Replacements in a Three-Helix Binder for a WHG Domain Protein

The target is a WHG domain-containing protein from Actinomycetes, and the surface covered by the binder is mostly helical and largely greasy. Leucine, alanine, valine, methionine and aromatic side chains make up most of it, while arginine, lysine and histidine add places for charged and polar partners. The binder is a 64-residue miniprotein that meets this surface mainly through its long third helix, with help from its first. Every structure and every outcome described here was computed by a prediction model, and none has been tested at the bench.

Target sequence: MDATYATPGTPYERILKAAEAYVRFAAERPHQFRLLADPPNEPGALPGVADLVERHNDKLAAAINDGIADGTINPHLDPTTTATVLWAAMNGVLALHWRADRLRTDDTQVRGFVAAMTELVSAGLRRR

Starting binder sequence: SMTKDELIEALMDADSFEEIEEIVERYMEENGDDYDEDEVKDLAEAVSFQLSFMEFFIELIKKL

This is the structural model for those sequences.
């Protein structure tokens, strides 16, 4: 099976593959997982991770701003805040898979949560 | 040849899946068998996750 970065497909298919890899990565490389998904509490943590996340969130914010300008996205949304919320929401949904209690999700539930997030985000972004 | 620190820095600057693949291939080629292949793949997968996240929402916006 090809690694996520080498696998062609639709963006939806790639995020589902990333979710599966994310779960495996978190289980097998917990310190590297913390660096990307939850890099909070260590002085001198990899400074490039914050730059990476910020750069990607800026691109998403720019896409949201473009949608506001062309009338497809709700103009009352702040593009930067919205991009951060979407990033945090996806991380939160995926993080449920590595919980140690009965709230832990399996692969089928992860797919369902990503689908539900797609519905909620589309409805929330659309101009009404 | 590319060091592990240079690999990490290059991956953090990558803006596309093609770029990630090129960086990984270059690192592996330059270092022969003198690297942890699983570690390199795991780093590339983590960066790919961030790109997949951004791509997912950008494509969703395009379909609104």
């Amino acid at each position: 099976m090809d690694a996520t970065y080498a696998t062609p497909g639709t963006p939806y298919e790639r995020i589902l593959k990333a979710a599966e890899a994310y779960v495996r990565f978190a289980a097998e490389r917990p310190h590297q997982f913390r660096l990307l998904a939850d890099p909070p509490n260590e002085p001198g943590a990899l400074p490039g991770v914050a730059d990476l996340v910020e750069r990607h969130n800026d691109k998403l914010a720019a896409a949201i701003n473009d949608g506001i300008a062309d009338g497809t996205i709700n103009p009352h949304l702040d593009p930067t805040t919205t991009a951060t919320v979407l990033w945090a929401a996806m991380n939160g949904v995926l993080a449920l898979h590595w919980r140690a209690d009965r709230l832990r999700t399996d692969d089928t539930q992860v797919r369902g949560f990503v689908a539900a997030m797609t519905e909620l985000v589309s409805a929330g972004l659309r101009r009404r | 040849s590319m060091t592990k620190d240079e690999l990490i820095e290059a991956l953090m600057d990558a803006d596309s899946f093609e770029e990630i693949e090129e960086i990984v291939e270059r690192y592996m080629e330059e270092n022969g068998d003198d690297y942890d292949e699983d570690e390199v793949k795991d780093l590339a997968e983590a960066v790919s996750f961030q790109l997949s996240f951004m791509e997912f929402f950008i494509e969703l916006i395009k379909k609104l």

In the starting model, binder residues Phe53, Phe56 and Phe57 on helix 3 lay against nonpolar target residues such as Met90 and Leu60. On helix 1, binder Met12 rested on target Val49 and Leu52. Each mutant below was compared with the current lead, which at first was this starting design.

The first mutant carried two replacements on helix 3, Ala46Val and Ile58Tyr. It was annotated as affinity-enhancing by the prediction, so it became the current lead. Ala46 had touched target Leu36, whereas Val46 reached Gln32 and Leu46. Position 58 exchanged Leu60 for Ala63. The binder also shifted on the target, bringing binder Glu9 into a salt bridge with target Arg55 while binder Glu55 lost its own with Arg14. Valine's larger nonpolar side chain may have helped, but the shift and the paired replacements prevent a clear assignment of credit.

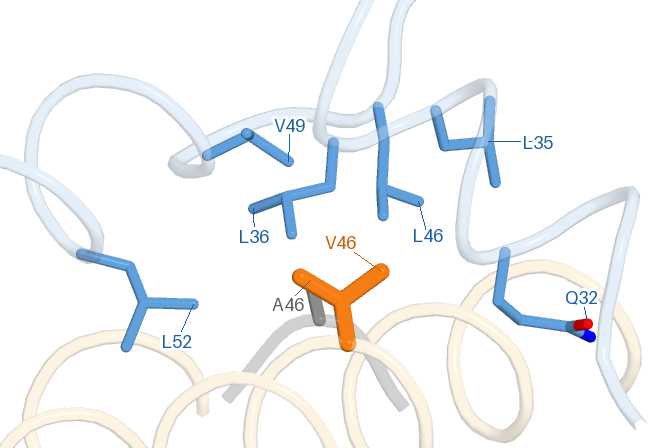
Ala46Val in the binder, with the old binder laid onto the new pose: old side chain gray, new one orange, and target residues including Gln32, Leu36 and Leu46 blue. Dashes in these pictures mark polar contacts in a single prediction; the text counts only contacts that most of the models share.

The next mutant carried Leu60Thr, near the end of helix 3. With this replacement, contact with the target was predicted to weaken greatly, and the lead was kept. Leu60 had nestled against target Thr118, Val121 and Ser122; Thr60 made only faint contact there and with Ile15. Threonine is smaller and more polar than leucine, which probably left the nonpolar part of this site poorly filled.

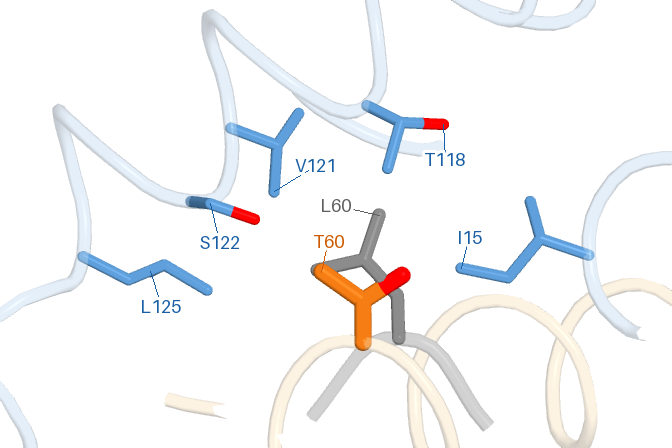
Leu60Thr in the binder, near target residues Ile15, Thr118, Val121, Ser122 and Leu125.

Met12Ile on helix 1 and Phe17Pro on helix 2 were then combined. This mutant was expected to bind the target more tightly than the current lead, and it took over that role. Ile12 kept the contacts of Met12 with target Asp51, Leu52 and Arg55, and its backbone gained a hydrogen bond to His56. Phe17 had touched target Phe25, but Pro17 had no lasting contact. The new bond at position 12 is a plausible contributor, though the pair does not show which replacement mattered.

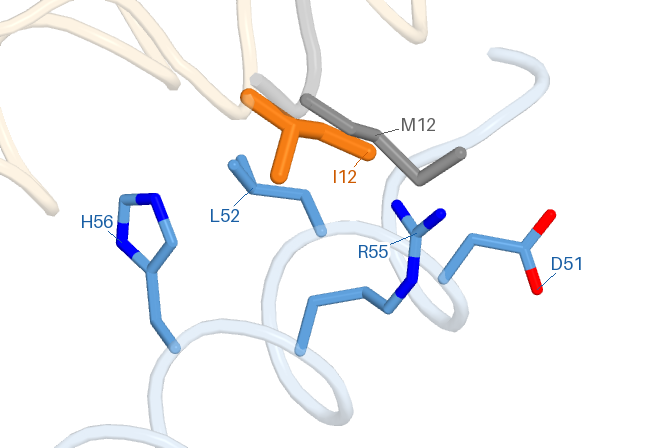
Met12Ile in the binder, near target residues Asp51, Leu52, Arg55 and His56.

Glu59Met changed a charged residue late in helix 3. The mutant was annotated as strongly affinity-lowering in the prediction, so the lead stood. Glu59 had touched target Arg14 and Ile15 and formed a salt bridge with Arg14. Met59 still lay against both residues but, having no charge, could not keep the salt bridge. That loss is the likeliest reason for the drop.

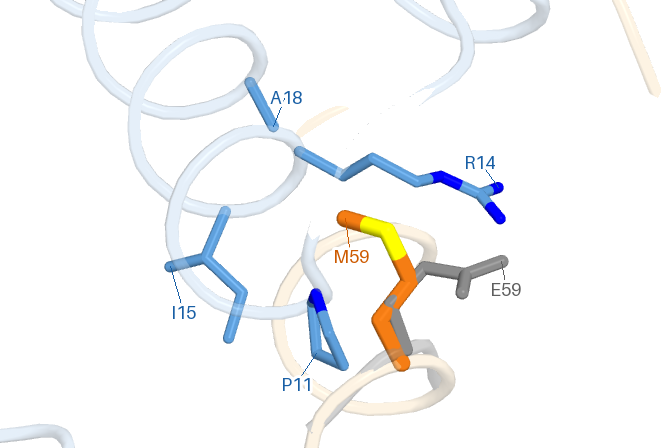
Glu59Met in the binder, near target residues Pro11, Arg14, Ile15 and Ala18.

Another mutant joined Gln50Tyr and Phe56Leu, both on helix 3. Contact was predicted to weaken greatly, and the pair was not carried forward. Tyr50 kept the hydrogen bond to target Trp87 and touched Val53, but lost Leu36 and Leu52. Leu56 lost Ala19 and Met90 while gaining Ala18. Tyrosine's bulk may have fitted poorly where glutamine had sat, but this mutant alone cannot separate the two effects.

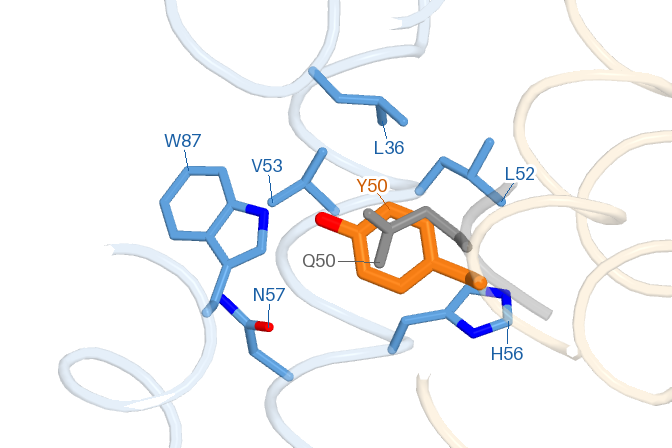
Gln50Tyr in the binder, near target residues Leu36, Leu52, Val53, His56, Asn57 and Trp87.

Ile12His returned to helix 1. The mutant was predicted to bind the target less tightly than the current lead, which therefore remained in place. His12 held on to target Arg55 but lost Asp51, Leu52 and the backbone hydrogen bond to His56. Histidine is more polar than isoleucine, so it was probably a weaker partner for Leu52.

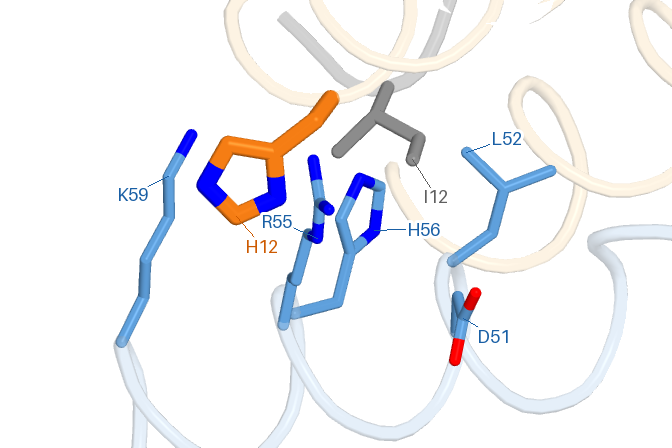
Ile12His in the binder, near target residues Asp51, Leu52, Arg55, His56 and Lys59.

Val46Gln and Glu55Leu were tried together on helix 3. The prediction annotated this mutant as strongly affinity-lowering, and neither replacement was kept. Val46 had pressed against target Gln32, Leu35 and Leu46, while Gln46 made only slight contact around that site. At position 55, a faint touch on Ala18 disappeared. A polar side chain at position 46 probably suited the neighboring leucines less well than valine, although the part played by Glu55Leu remains unknown.

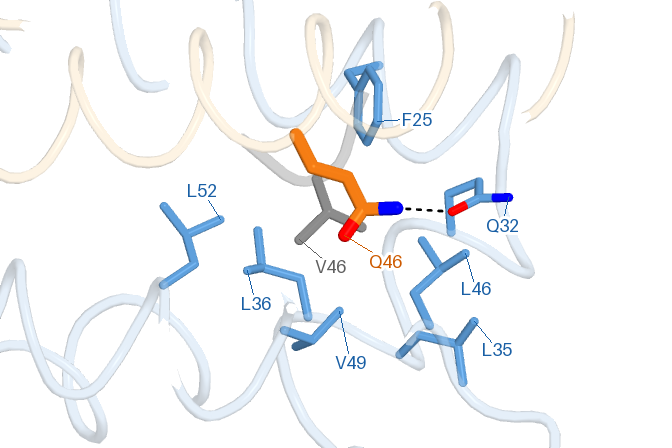
Val46Gln in the binder, near target residues Phe25, Gln32, Leu35, Leu36, Leu46, Val49 and Leu52.

Phe49Gly removed an entire aromatic side chain from the middle of helix 3. Contact with the target was nevertheless predicted to strengthen, and the mutant became the current lead. Phe49 had lain against target Tyr22, Phe25, Phe33, Leu36 and Leu94; Gly49 only grazed Tyr22 and Phe25. Elsewhere, binder Ser52 gained Ala21 and Phe56 gained Met117, while other contacts were lost. The contact list does not account for the gain, though relief from bulk at this position is a possible explanation.

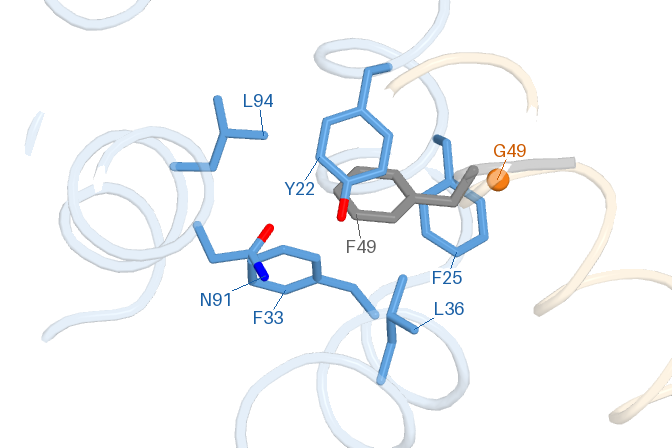
Phe49Gly in the binder, near target residues Tyr22, Phe25, Phe33, Leu36, Asn91 and Leu94.

Glu59Tyr tested position 59 with an aromatic residue. The mutant was predicted to bind less tightly than the current lead, so glutamate stayed. Tyr59 packed against target Arg14 and Ile15 and formed a hydrogen bond to Arg14, but the salt bridge was gone. As tyrosine is normally uncharged, it probably made a weaker partner for arginine. Binder Gln50 also lost its hydrogen bond to Trp87.

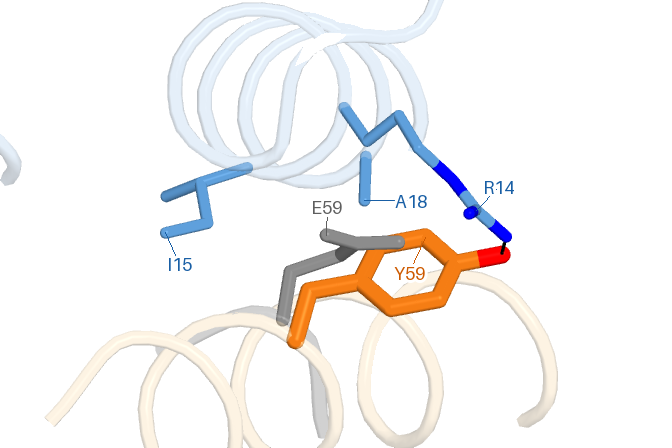
Glu59Tyr in the binder, near target residues Arg14, Ile15 and Ala18.

Glu45Thr replaced another acidic residue on helix 3. This mutant was annotated as affinity-enhancing by the prediction and became the current lead. Glu45 had formed a salt bridge with target Arg29 and touched Gln32. Thr45 gave up the salt bridge but lay against Phe25, Arg29 and Gln32. Threonine's methyl group may suit Phe25 better than a charged side chain would, which could outweigh the lost charge pairing.

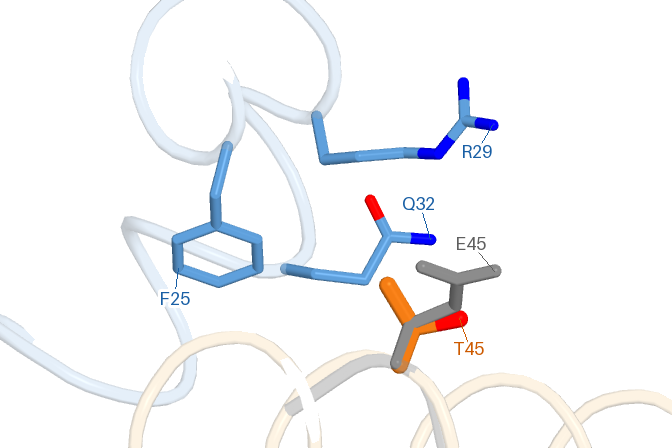
Glu45Thr in the binder, near target residues Phe25, Arg29 and Gln32.

Gly49Tyr put an aromatic side chain back at position 49. Contact was predicted to weaken overall, and glycine was retained. Locally, Tyr49 gained packing on target Tyr22, Leu36 and Leu94 and a hydrogen bond to Asn91. Meanwhile, binder Asp42, Leu43 and Val46 each lost a contact. The added bulk may have disturbed these neighbors at a cost greater than the local gain.

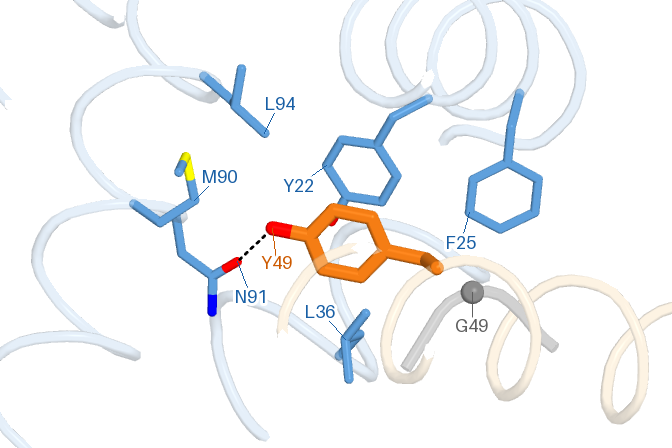
Gly49Tyr in the binder, near target residues Tyr22, Phe25, Leu36, Met90, Asn91 and Leu94.

Ser52His on helix 3 was paired with Leu64Val at the chain's end. The mutant was predicted to bind about as tightly as the current lead, which was left unchanged. His52 kept the contacts of Ser52 with target Ala21 and Tyr22. Val64 kept Leu125 and gained Arg126, but lost Ile73 and Ser122. The pair was tolerated, though small opposing effects could be hidden.

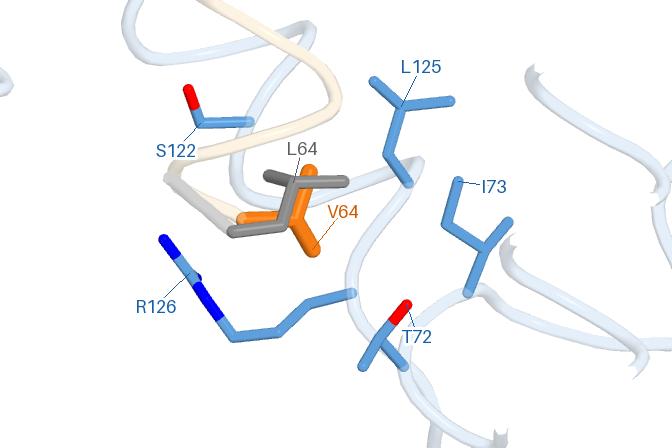
Leu64Val in the binder, near target residues Thr72, Ile73, Ser122, Leu125 and Arg126.

Leu51Met exchanged one nonpolar residue for another on helix 3. It was nonetheless annotated as affinity-lowering in the prediction, and leucine stayed. Leu51 had rested on target His56, whereas Met51 had no lasting contact with the target. With polarity so similar, the difference in side-chain shape is the likelier cause.

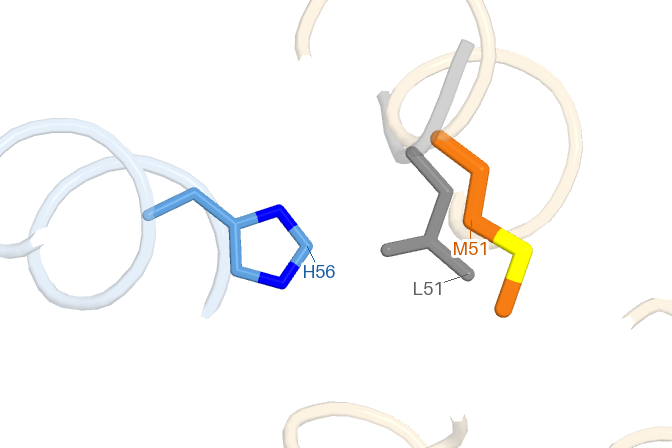
Leu51Met in the binder, near target residue His56.

Gly49Phe restored the residue that the starting design had at position 49. Contact was predicted to weaken greatly, so glycine was kept again. Phe49 packed on target Tyr22, and binder Asp42 gained a salt bridge with Arg29. Yet Asp42 lost Leu35, Leu43 lost Leu46 and Thr45 lost Arg29. As with tyrosine, a bulky ring here may have disturbed the surrounding contacts.

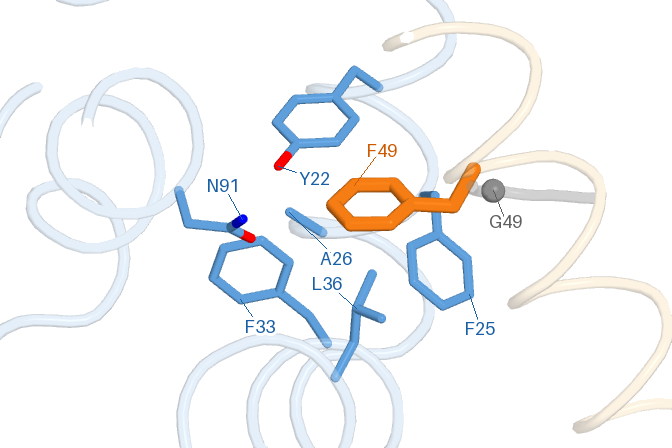
Gly49Phe in the binder, near target residues Tyr22, Phe25, Ala26, Phe33, Leu36 and Asn91.

Tyr58Lys replaced an aromatic residue with a charged one. The mutant was predicted to bind about as tightly as the current lead, and tyrosine was retained. Tyr58 had touched target Ala63, while Lys58 had no steady contact. That single contact therefore seems to contribute little.

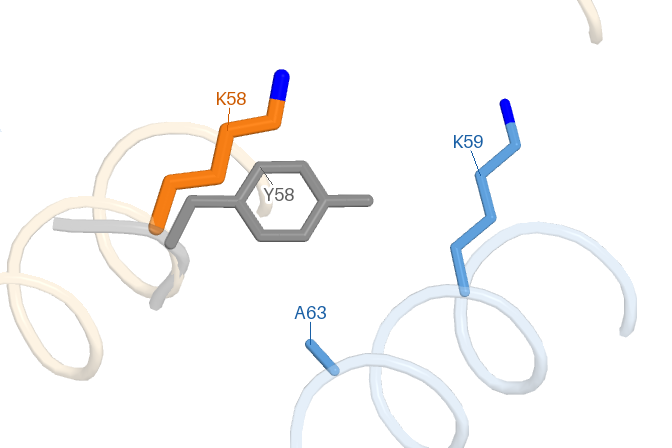
Tyr58Lys in the binder, near target residues Lys59 and Ala63.

Phe56Leu was also tried by itself. This mutant was annotated as affinity-preserving by the prediction, and the lead did not change. Leu56 kept target Ala18 and Ala19 but lost Ile15, Met90 and Met117. Binder Phe57 gained Met90 and Val121, which may have compensated. The result also makes Gln50Tyr the likelier source of the earlier pair's large loss, although that pair was tested in a different lead.

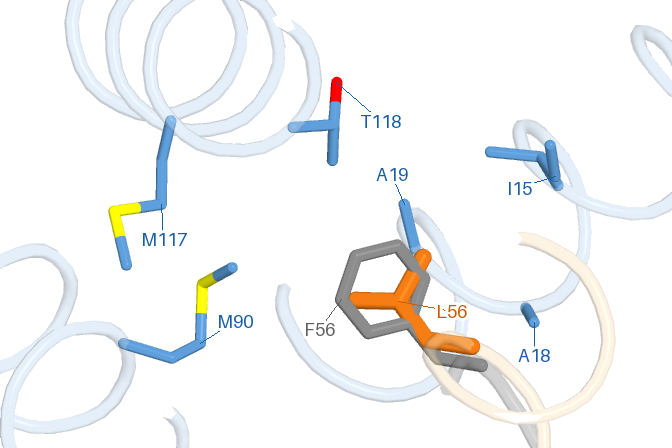
Phe56Leu in the binder, near target residues Ile15, Ala18, Ala19, Met90, Met117 and Thr118.

The best design overall was the lead established by Glu45Thr. It carries Met12Ile, Phe17Pro, Glu45Thr, Ala46Val, Phe49Gly and Ile58Tyr, and its predicted binding is far better than that of the starting design.

Final binder sequence: SMTKDELIEALIDADSPEEIEEIVERYMEENGDDYDEDEVKDLATVVSGQLSFMEFFYELIKKL

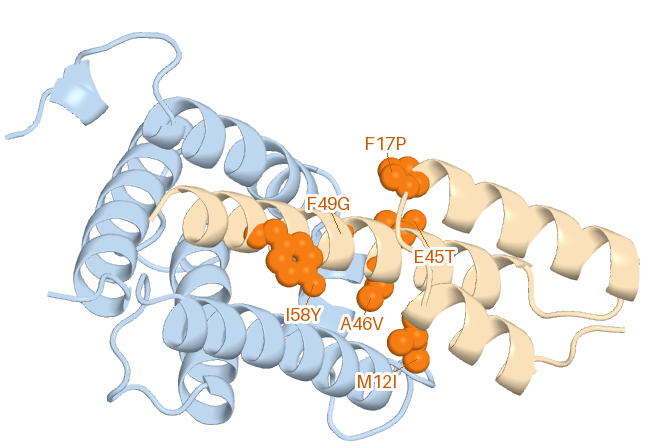
The whole final complex, with the target pale blue, the binder pale orange, and the side chains that differ from the starting design shown as orange spheres.

Taken together, the predictions favor a binder whose third helix offers well-fitted nonpolar side chains to this target, with charge kept where it has a partner. Leu60 should stay nonpolar to meet Val121 and its neighbors, and Leu51 should stay leucine, since even methionine was predicted to be worse. Valine looks suitable at position 46 and glutamine at position 50, though the evidence against Gln46 and Tyr50 comes from paired replacements. On helix 1, isoleucine is favored over histidine at position 12.

Glutamate is favored at position 59, where its charge can pair with target Arg14; neither methionine nor tyrosine matched it. Acidity is not a general rule, however, because threonine was preferred to glutamate at position 45 despite the loss of a salt bridge. At position 49, glycine was favored over both phenylalanine and tyrosine, so large aromatic side chains are best avoided there even when they add contacts. Positions 56 and 58 appear more forgiving, as does the tested pair at 52 and 64. The value of proline at position 17 remains unresolved.